Engineer: The target is a putative quinol monooxygenase from Serratia: MEVRVIATLQAKPDSIEVVSDAVHEIIEASRLEVGNLQYDLHRDMDQPGTFVFFERWASSEALEKHNATEHFKRFVSQVDGKLEALDIKKLKKIA

The starting nanobody is: EVQLVESGGGLVEAGGSLRLSCVASGLDFPFVIMAWFRQVPGQEREFVSHIGLTDARTYYADSVKGRFTISRDNAKNAMYLQMNELKPDDTAVYYCAARRVRRNQGLGPESYEFWGQGTQVTVSS

Co-folded model of the target and the binder:
Amino acid sequence: MEVRVIATLQAKPDSIEVVSDAVHEIIEASRLEVGNLQYDLHRDMDQPGTFVFFERWASSEALEKHNATEHFKRFVSQVDGKLEALDIKKLKKIA
Amino acid sequence: EVQLVESGGGLVEAGGSLRLSCVASGLDFPFVIMAWFRQVPGQEREFVSHIGLTDARTYYADSVKGRFTISRDNAKNAMYLQMNELKPDDTAVYYCAARRVRRNQGLGPESYEFWGQGTQVTVSS
């Protein structure tokens, strides 16, 4: 069953460039994963330094495999200590 | 639902070593801040160590610095505390704690949302 993810990352004011680079860097490799159906980056129109991913994964297992990839681990290392806030919502489509 | 389960406590002689483990479920690993606290009966919980999203960001109470090492394995949803050169003063119930990444968080126990049940560590002379 598909899993949809909305991930909102708010960079610390002094880390916006670093976080921006990290969120851009992870996109290509994530889209190449077998279980990835969508991996789109957005920037909040009103809040500089707030980034939002819209993701679709073929299954919970595919999302777990994504979290084990080297590109995901690199991303985590790049943003560690750089975030003011983080919110992750795992969703099922119901309509 | 969020659950934190500690293990690895026990009885050890002074100068010995123990490794504590905390396995988490229901949290969005790796995007959680985790910590160890300890408590002696009749006293408040004492900060021991905390770890950021990776092993690169660790902090220790002065009383354990150089003897304890905190680490995490995000693939296993786990955090560890390697405890070396144990002293009788390290005797306590050790608690795993976790929180989400949030603005203006302090280091005290009031900043942590989720707690395990604790594991007893007893260090004999």

Analyst: All structures and outcomes here are computed predictions about the binding interface, not measurements.

Engineer: Numbering sequentially along each chain, the first mutant is R57N. In the binder's CDR2, Arg57 rests against the target's loop residues Asp80 and Gly81. What happens?

Analyst: It ranks better and becomes the working design. Asn57 gives up Gly81 but stays against Asp80 and adds a hydrogen bond to it. A short amide seems to fit here better than the long arginine, which makes no salt bridge despite its charge.

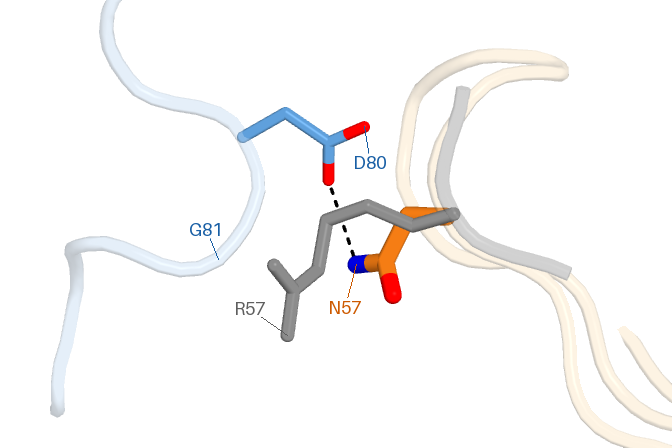
R57N beside target Asp80 and Gly81, with the old side chain gray, the new one orange and target residues blue. These views use one predicted model apiece and draw its polar contacts as dashes; the discussion ignores those that don't recur across predictions.

Engineer: Next come D28I, F31Y and T54V. In CDR1, Asp28 touches target Ile88 and forms a salt bridge with Lys90, while Phe31 meets target Phe72, Leu86 and Ile88. In CDR2, Thr54 touches target Val76 and hydrogen-bonds to Asp80 through both backbone and side chain.

Analyst: This mutant ranks far worse. Ile28 has no lasting contact, and Tyr31 keeps the same partners. Val54 adds target Ser77 but has no hydroxyl for Asp80. The lost polar contacts may be responsible, though the changes aren't separated.

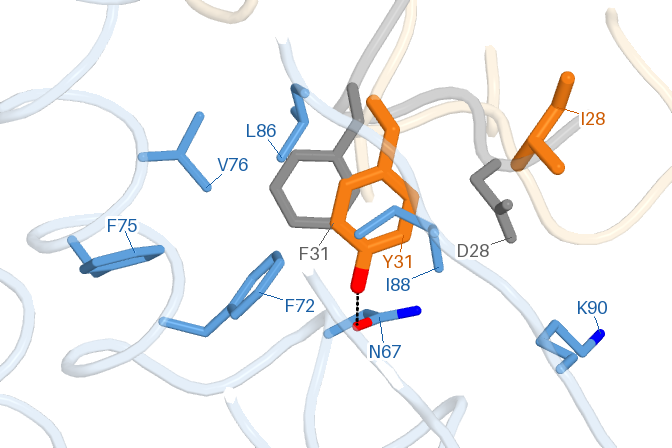
F31Y and D28I with target Phe72, Leu86, Ile88 and Lys90.

Engineer: What about D28W with L53Y? Binder Asp28 pairs with target Lys90, and Leu53 in CDR2 lies against target Val76 and Asp80, bonding to the latter through its backbone.

Analyst: The ranking is about the same, so neither is kept. Trp28 trades the salt bridge for contact with target Val5, Leu63 and Asn67, still touching Ile88 and Lys90. Tyr53 retains the backbone bond and also reaches target Val79. Broader packing may offset the lost charge pair.

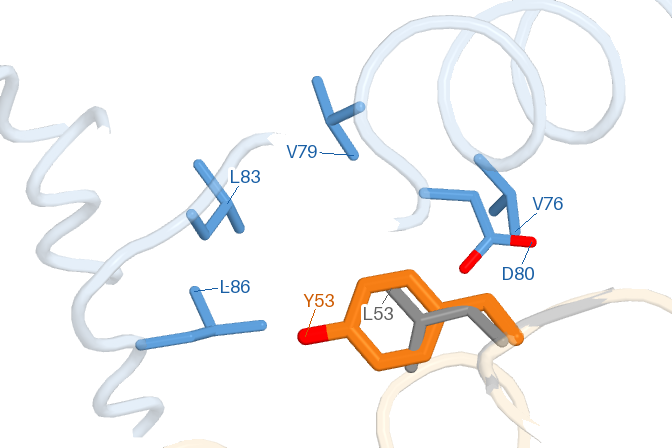
L53Y with target Val76, Val79 and Asp80.

Engineer: And F31Y alone, where the binder's ring sits among target Phe72, Leu86 and Ile88?

Analyst: It ranks about level, and Phe31 stays. Tyr31 touches the same residues, while binder Asp28 slips off target Ile88. The hydroxyl appears to add little, which points to D28I, T54V or the combination as the trouble in the earlier triple mutant.

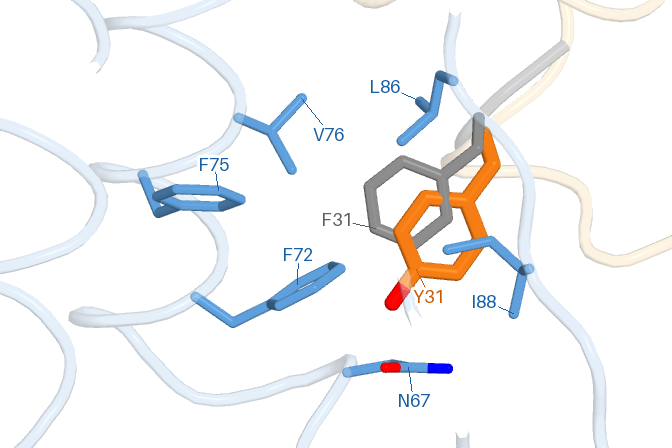
F31Y among target Phe72, Leu86 and Ile88.

Engineer: Take D28T, F31G and T54P. The old residues supply the salt bridge to target Lys90, the ring against Phe72 and the hydrogen bonds to Asp80.

Analyst: Together they rank far worse, and the binder can't be placed reliably, so there are no contacts to read. Glycine removes a hydrophobic side chain, and proline has neither a backbone NH nor a hydroxyl. Any of the changes could contribute.

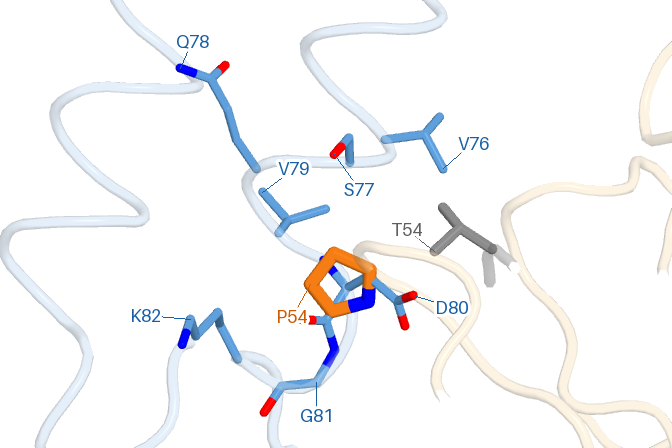
T54P laid onto the working design's pose, near target Val76, Ser77 and Asp80.

Engineer: How does V101W fare? Val101 in CDR3 touches target Leu83, Ala85 and Leu86, and its backbone hydrogen-bonds to that of Leu86.

Analyst: It ranks far worse. Trp101 keeps those neighbours but loses the backbone bond, and binder Arg103 loses its own to target Glu84. The bulky indole probably pushes CDR3 off the target strand, which extra packing by binder Phe31 doesn't make up for.

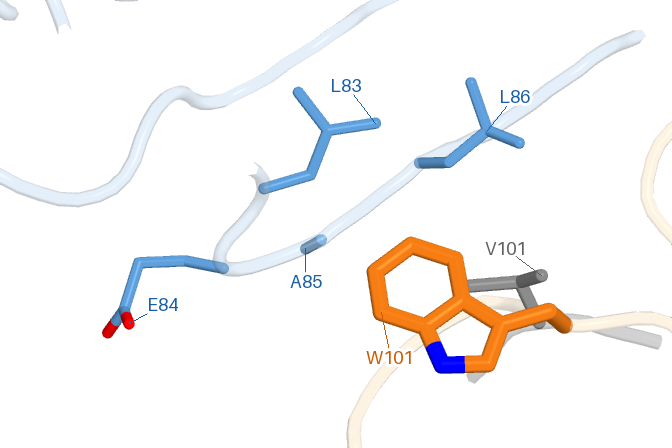
V101W with target Leu83, Ala85 and Leu86, the old binder laid onto the new pose.

Engineer: Now G52L and L53P, both in CDR2. Gly52 only grazes target Asp80, while Leu53 touches target Val76 and makes a backbone bond to Asp80.

Analyst: That pair ranks far worse, with no dependable arrangement of the complex. Proline cannot donate the backbone hydrogen bond, and leucine may crowd the space glycine leaves, but both explanations are inferences.

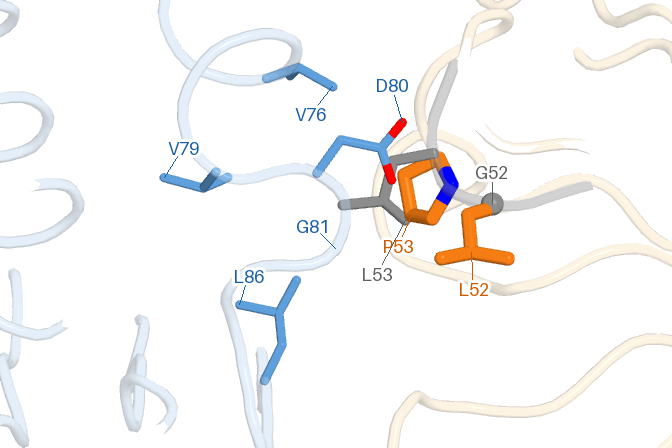
L53P and G52L laid onto the working design's pose, by target Val76, Asp80 and Gly81.

Engineer: What of L53K with R103M? Binder Leu53 covers target Val76. Arg103 in CDR3 hydrogen-bonds to target Gln10 and holds Glu84 by a salt bridge and a backbone bond.

Analyst: The mutant ranks far worse, and its position on the target is uncertain. Methionine can't form the salt bridge, and lysine brings charge to a nonpolar contact, so either might be costly.

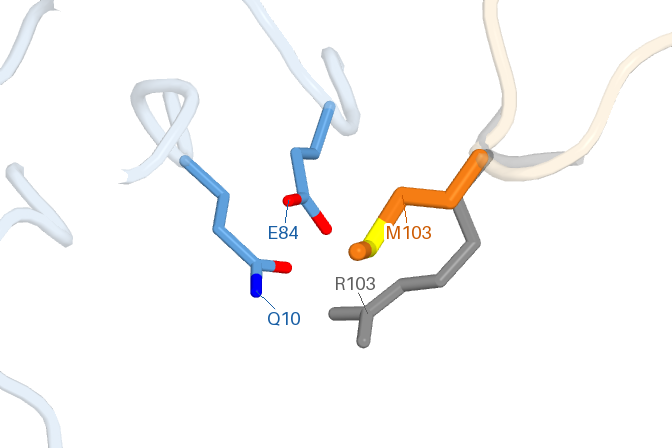
R103M laid onto the working design's pose, with target Gln10 and Glu84.

Engineer: Then L53Y, T54N and R103N. Binder Leu53 and Thr54 both meet target Val76 and Asp80, and binder Arg103 pairs with target Glu84.

Analyst: These rank far worse, without a trustworthy model of the complex. Since Tyr53 is tolerated alongside Trp28, suspicion falls more on the asparagines, which may disturb the bonding to Asp80 and remove the charge facing Glu84.

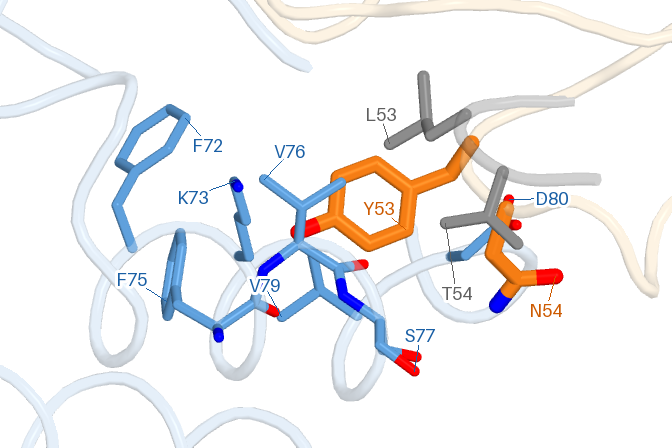
L53Y and T54N laid onto the working design's pose, near target Val76, Ser77 and Asp80.

Engineer: How about D28Q, L53H and V101W? They replace the binder's partners for target Lys90, for Val76 and Asp80, and for Leu83, Ala85 and Leu86, respectively.

Analyst: The combination ranks far worse, and no convincing placement emerges. V101W does great harm alone and could be enough, leaving the other changes' effects unknown.

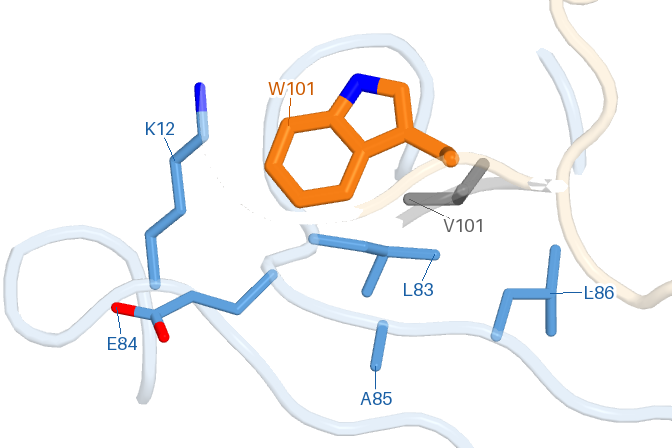
V101W laid onto the working design's pose, against target Leu83, Ala85 and Leu86.

Engineer: Consider T54D, N57D and R103Y. Binder Thr54 and Asn57 hydrogen-bond to target Asp80, and Arg103 has its salt bridge to target Glu84.

Analyst: This ranks far worse, and the binding geometry is unresolved. The new carboxylates would plausibly repel Asp80, while tyrosine offers Glu84 no opposite charge.

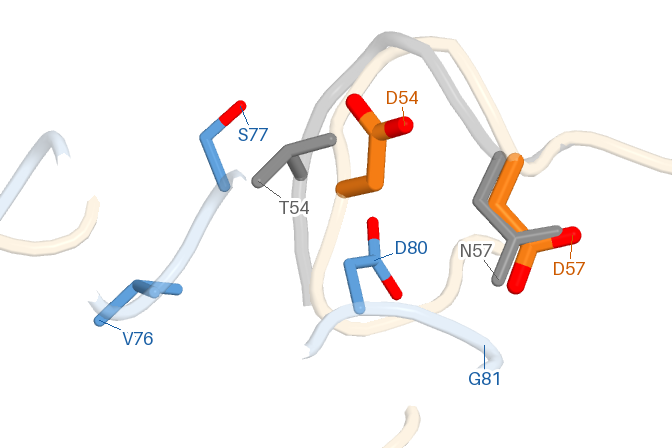
T54D and N57D laid onto the working design's pose, around target Asp80 and Gly81.

Engineer: Next are F31L and V101I. Binder Phe31 touches Phe72 on the target's helix and Leu86 and Ile88 on its strand. Binder Val101 lies against target Leu83, Ala85 and Leu86.

Analyst: The mutant ranks far better, and both changes enter the working design. Leu31 and Ile101 keep the same partners, including the backbone bond to Leu86, while binder Thr54 loses touch with target Val76. Those contacts don't explain the gain. A closer hydrophobic fit is possible, but neither change can be credited alone.

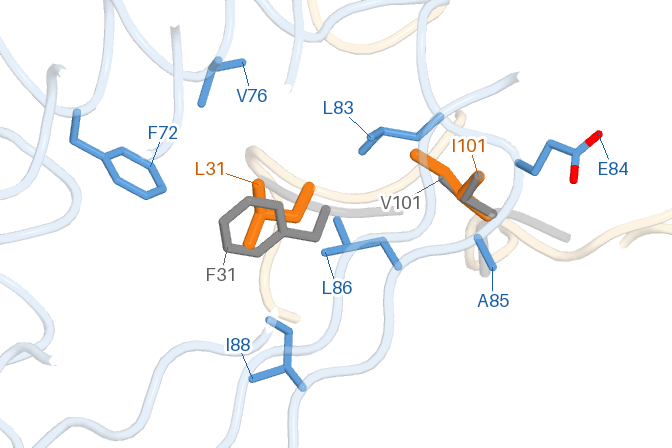
V101I and F31L with target Phe72, Leu83, Ala85, Leu86 and Ile88.

Engineer: From there, what do D28S and L53V do? Binder Asp28 has its salt bridge to target Lys90, and Leu53 still meets target Val76 and Asp80.

Analyst: They rank far worse, leaving the binder without a reliable placement. Serine drops the charge, and the shorter, beta-branched valine may fit poorly against the helix.

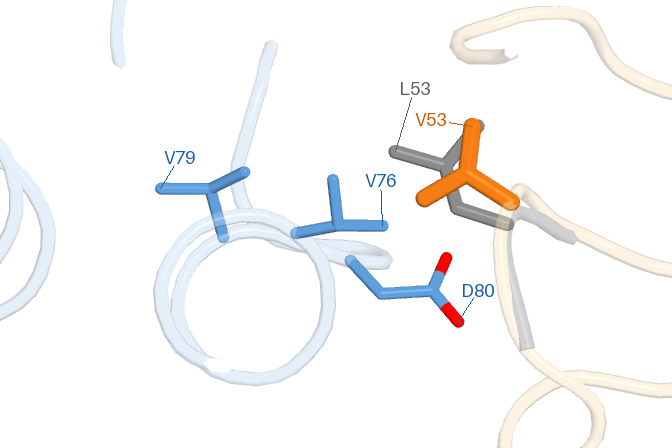
L53V near target Val76, Val79 and Asp80.

Engineer: Now I33E, R103K and N104D. Ile33 in CDR1 and Asn104 in CDR3 have no consistent target contact. Arg103 holds target Glu84 through backbone and charge.

Analyst: This one ranks better, and all three are carried forward. Lys103 preserves the Glu84 interactions, and Glu33 and Asp104 make no steady contact either, but binder Arg102 gains a salt bridge to target Asp87. The new acids may help orient CDR3, though no single change is isolated.

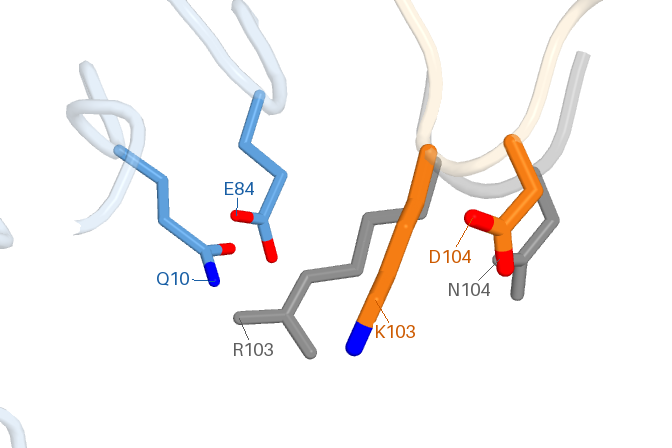
R103K and N104D with target Gln10 and Glu84.

Engineer: What about I101T? Binder Ile101 nestles against target Leu83, Ala85 and Leu86, with the backbone bond to Leu86.

Analyst: It ranks far worse. Thr101 keeps that bond but loses the packing against Leu86, and binder Lys103 loses its salt bridge to target Glu84. Backbone pairing seems insufficient when a smaller, polar side chain covers this patch.

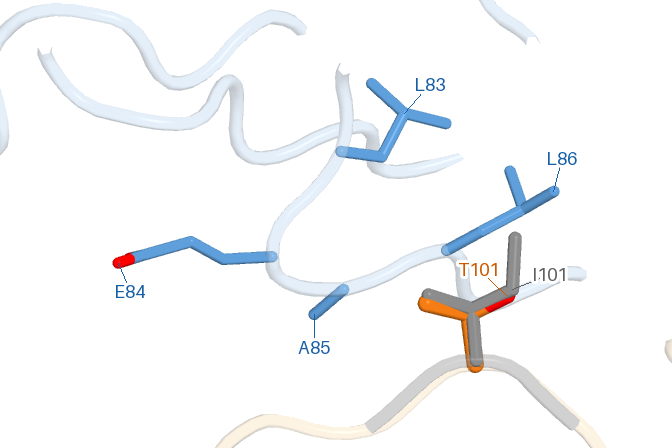
I101T beside target Leu83, Glu84, Ala85 and Leu86.

Engineer: And G52I, where the binder's glycine just brushes target Asp80?

Analyst: That ranks worse, although Ile52 makes contact with target Gly81. A branched side chain may crowd the target loop or strain CDR2, but the contacts alone don't show why.

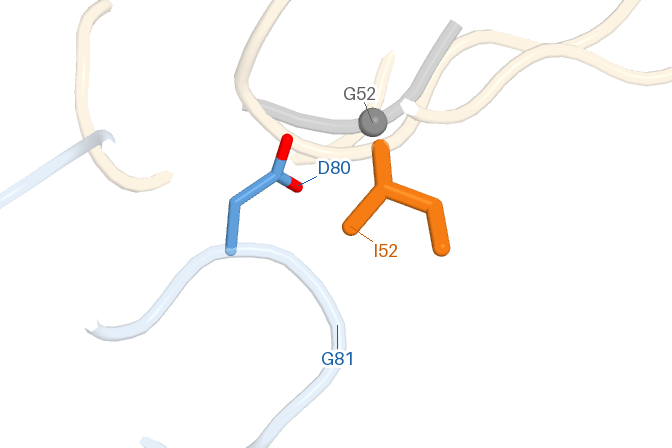
G52I next to target Asp80 and Gly81.

Engineer: Take I101R with K103H. Binder Ile101 covers target Leu83, Ala85 and Leu86, and Lys103 has a salt bridge and backbone bond to target Glu84.

Analyst: The pair ranks far worse. Arg101 keeps the backbone bond to Leu86 and adds a bond to Glu84's backbone, but no longer packs against Leu83 or Leu86. His103 hydrogen-bonds to target Gln10 and merely touches Glu84. The new polar contacts apparently can't replace the lost packing and pairing.

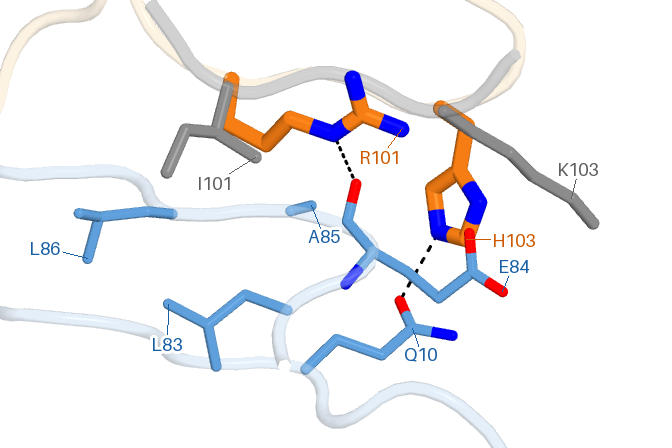
I101R and K103H with target Gln10, Leu83, Glu84 and Leu86.

Engineer: How does L31K do? Binder Leu31 sits among target Phe72, Leu86 and Ile88.

Analyst: Lysine there ranks far worse, and the prediction settles on no clear complex. Burying a charge among those hydrophobic side chains is the likely cost.

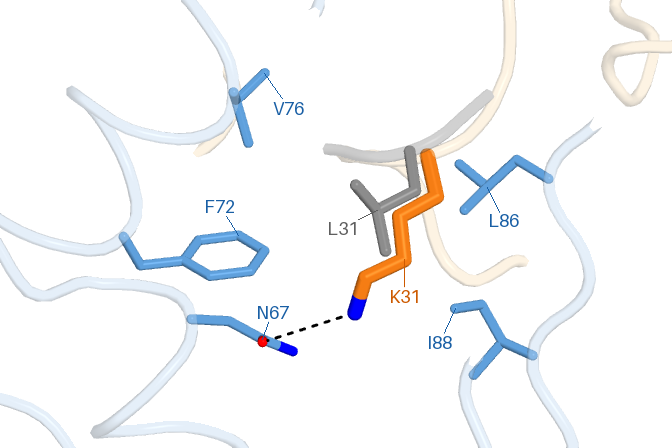
L31K among target Phe72, Leu86 and Ile88.

Engineer: What about L31F with L53I? Binder Leu31 occupies that same patch, and Leu53 lies against target Val76 and Asp80.

Analyst: The mutant ranks far worse. Phe31 additionally reaches target Phe75 and Val76, and Ile53 keeps leucine's contacts. However, binder Arg102 loses its salt bridge to target Asp87, and binder Asn57 no longer packs against Asp80. The altered shapes may shift the whole binder, though the blame can't be divided.

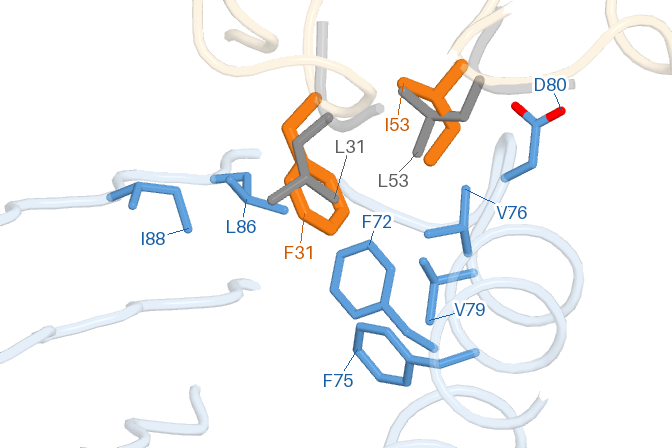
L31F and L53I with target Phe72, Phe75, Val76 and Asp80.

Engineer: Which design is best overall?

Analyst: The one carrying F31L, I33E, R57N, V101I, R103K and N104D. It ranks far better than the start, and its interface is predicted with confidence: EVQLVESGGGLVEAGGSLRLSCVASGLDFPLVEMAWFRQVPGQEREFVSHIGLTDANTYYADSVKGRFTISRDNAKNAMYLQMNELKPDDTAVYYCAARRIRKDQGLGPESYEFWGQGTQVTVSS

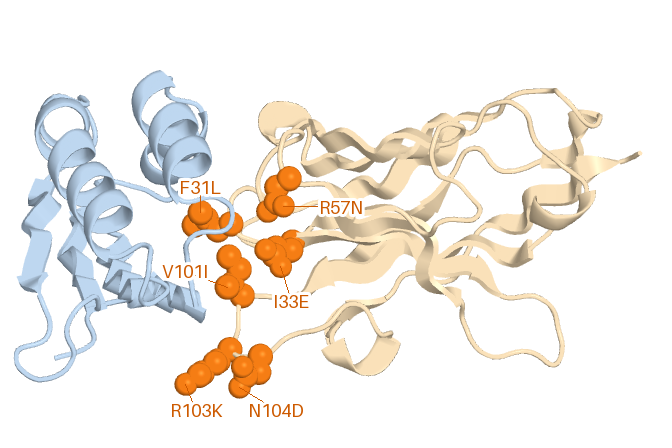
The whole final complex, with the target pale blue, the binder pale orange and side chains that differ from the start as orange spheres.

Engineer: So what does this target want from a binder?

Analyst: The predictions favor medium-sized hydrophobic side chains at binder positions 31 and 101, with leucine against target Phe72, Leu86 and Ile88, and isoleucine against Leu83, Ala85 and Leu86. They also favor CDR3 pairing its backbone with the target strand, with positive residues at 102 and 103 facing target Asp87 and Glu84.

Around target Asp80, they favor neutral hydrogen-bond donors: the binder's backbone at Leu53 and Thr54, the Thr54 hydroxyl and the Asn57 amide, with glycine kept at 52. Binder Asp28 suits target Lys90, although tryptophan there is tolerated alongside Tyr53.

The clearest things to avoid in the binder are lysine at 31, tryptophan or threonine at 101, and bulk at 52. Proline or acids facing Asp80, and loss of the charge at 103, also look unfavorable, but that evidence comes only from combined changes. Touching more of the target is not enough for a better ranking, and the predictions tend to favor changes that leave the backbone hydrogen bonds intact.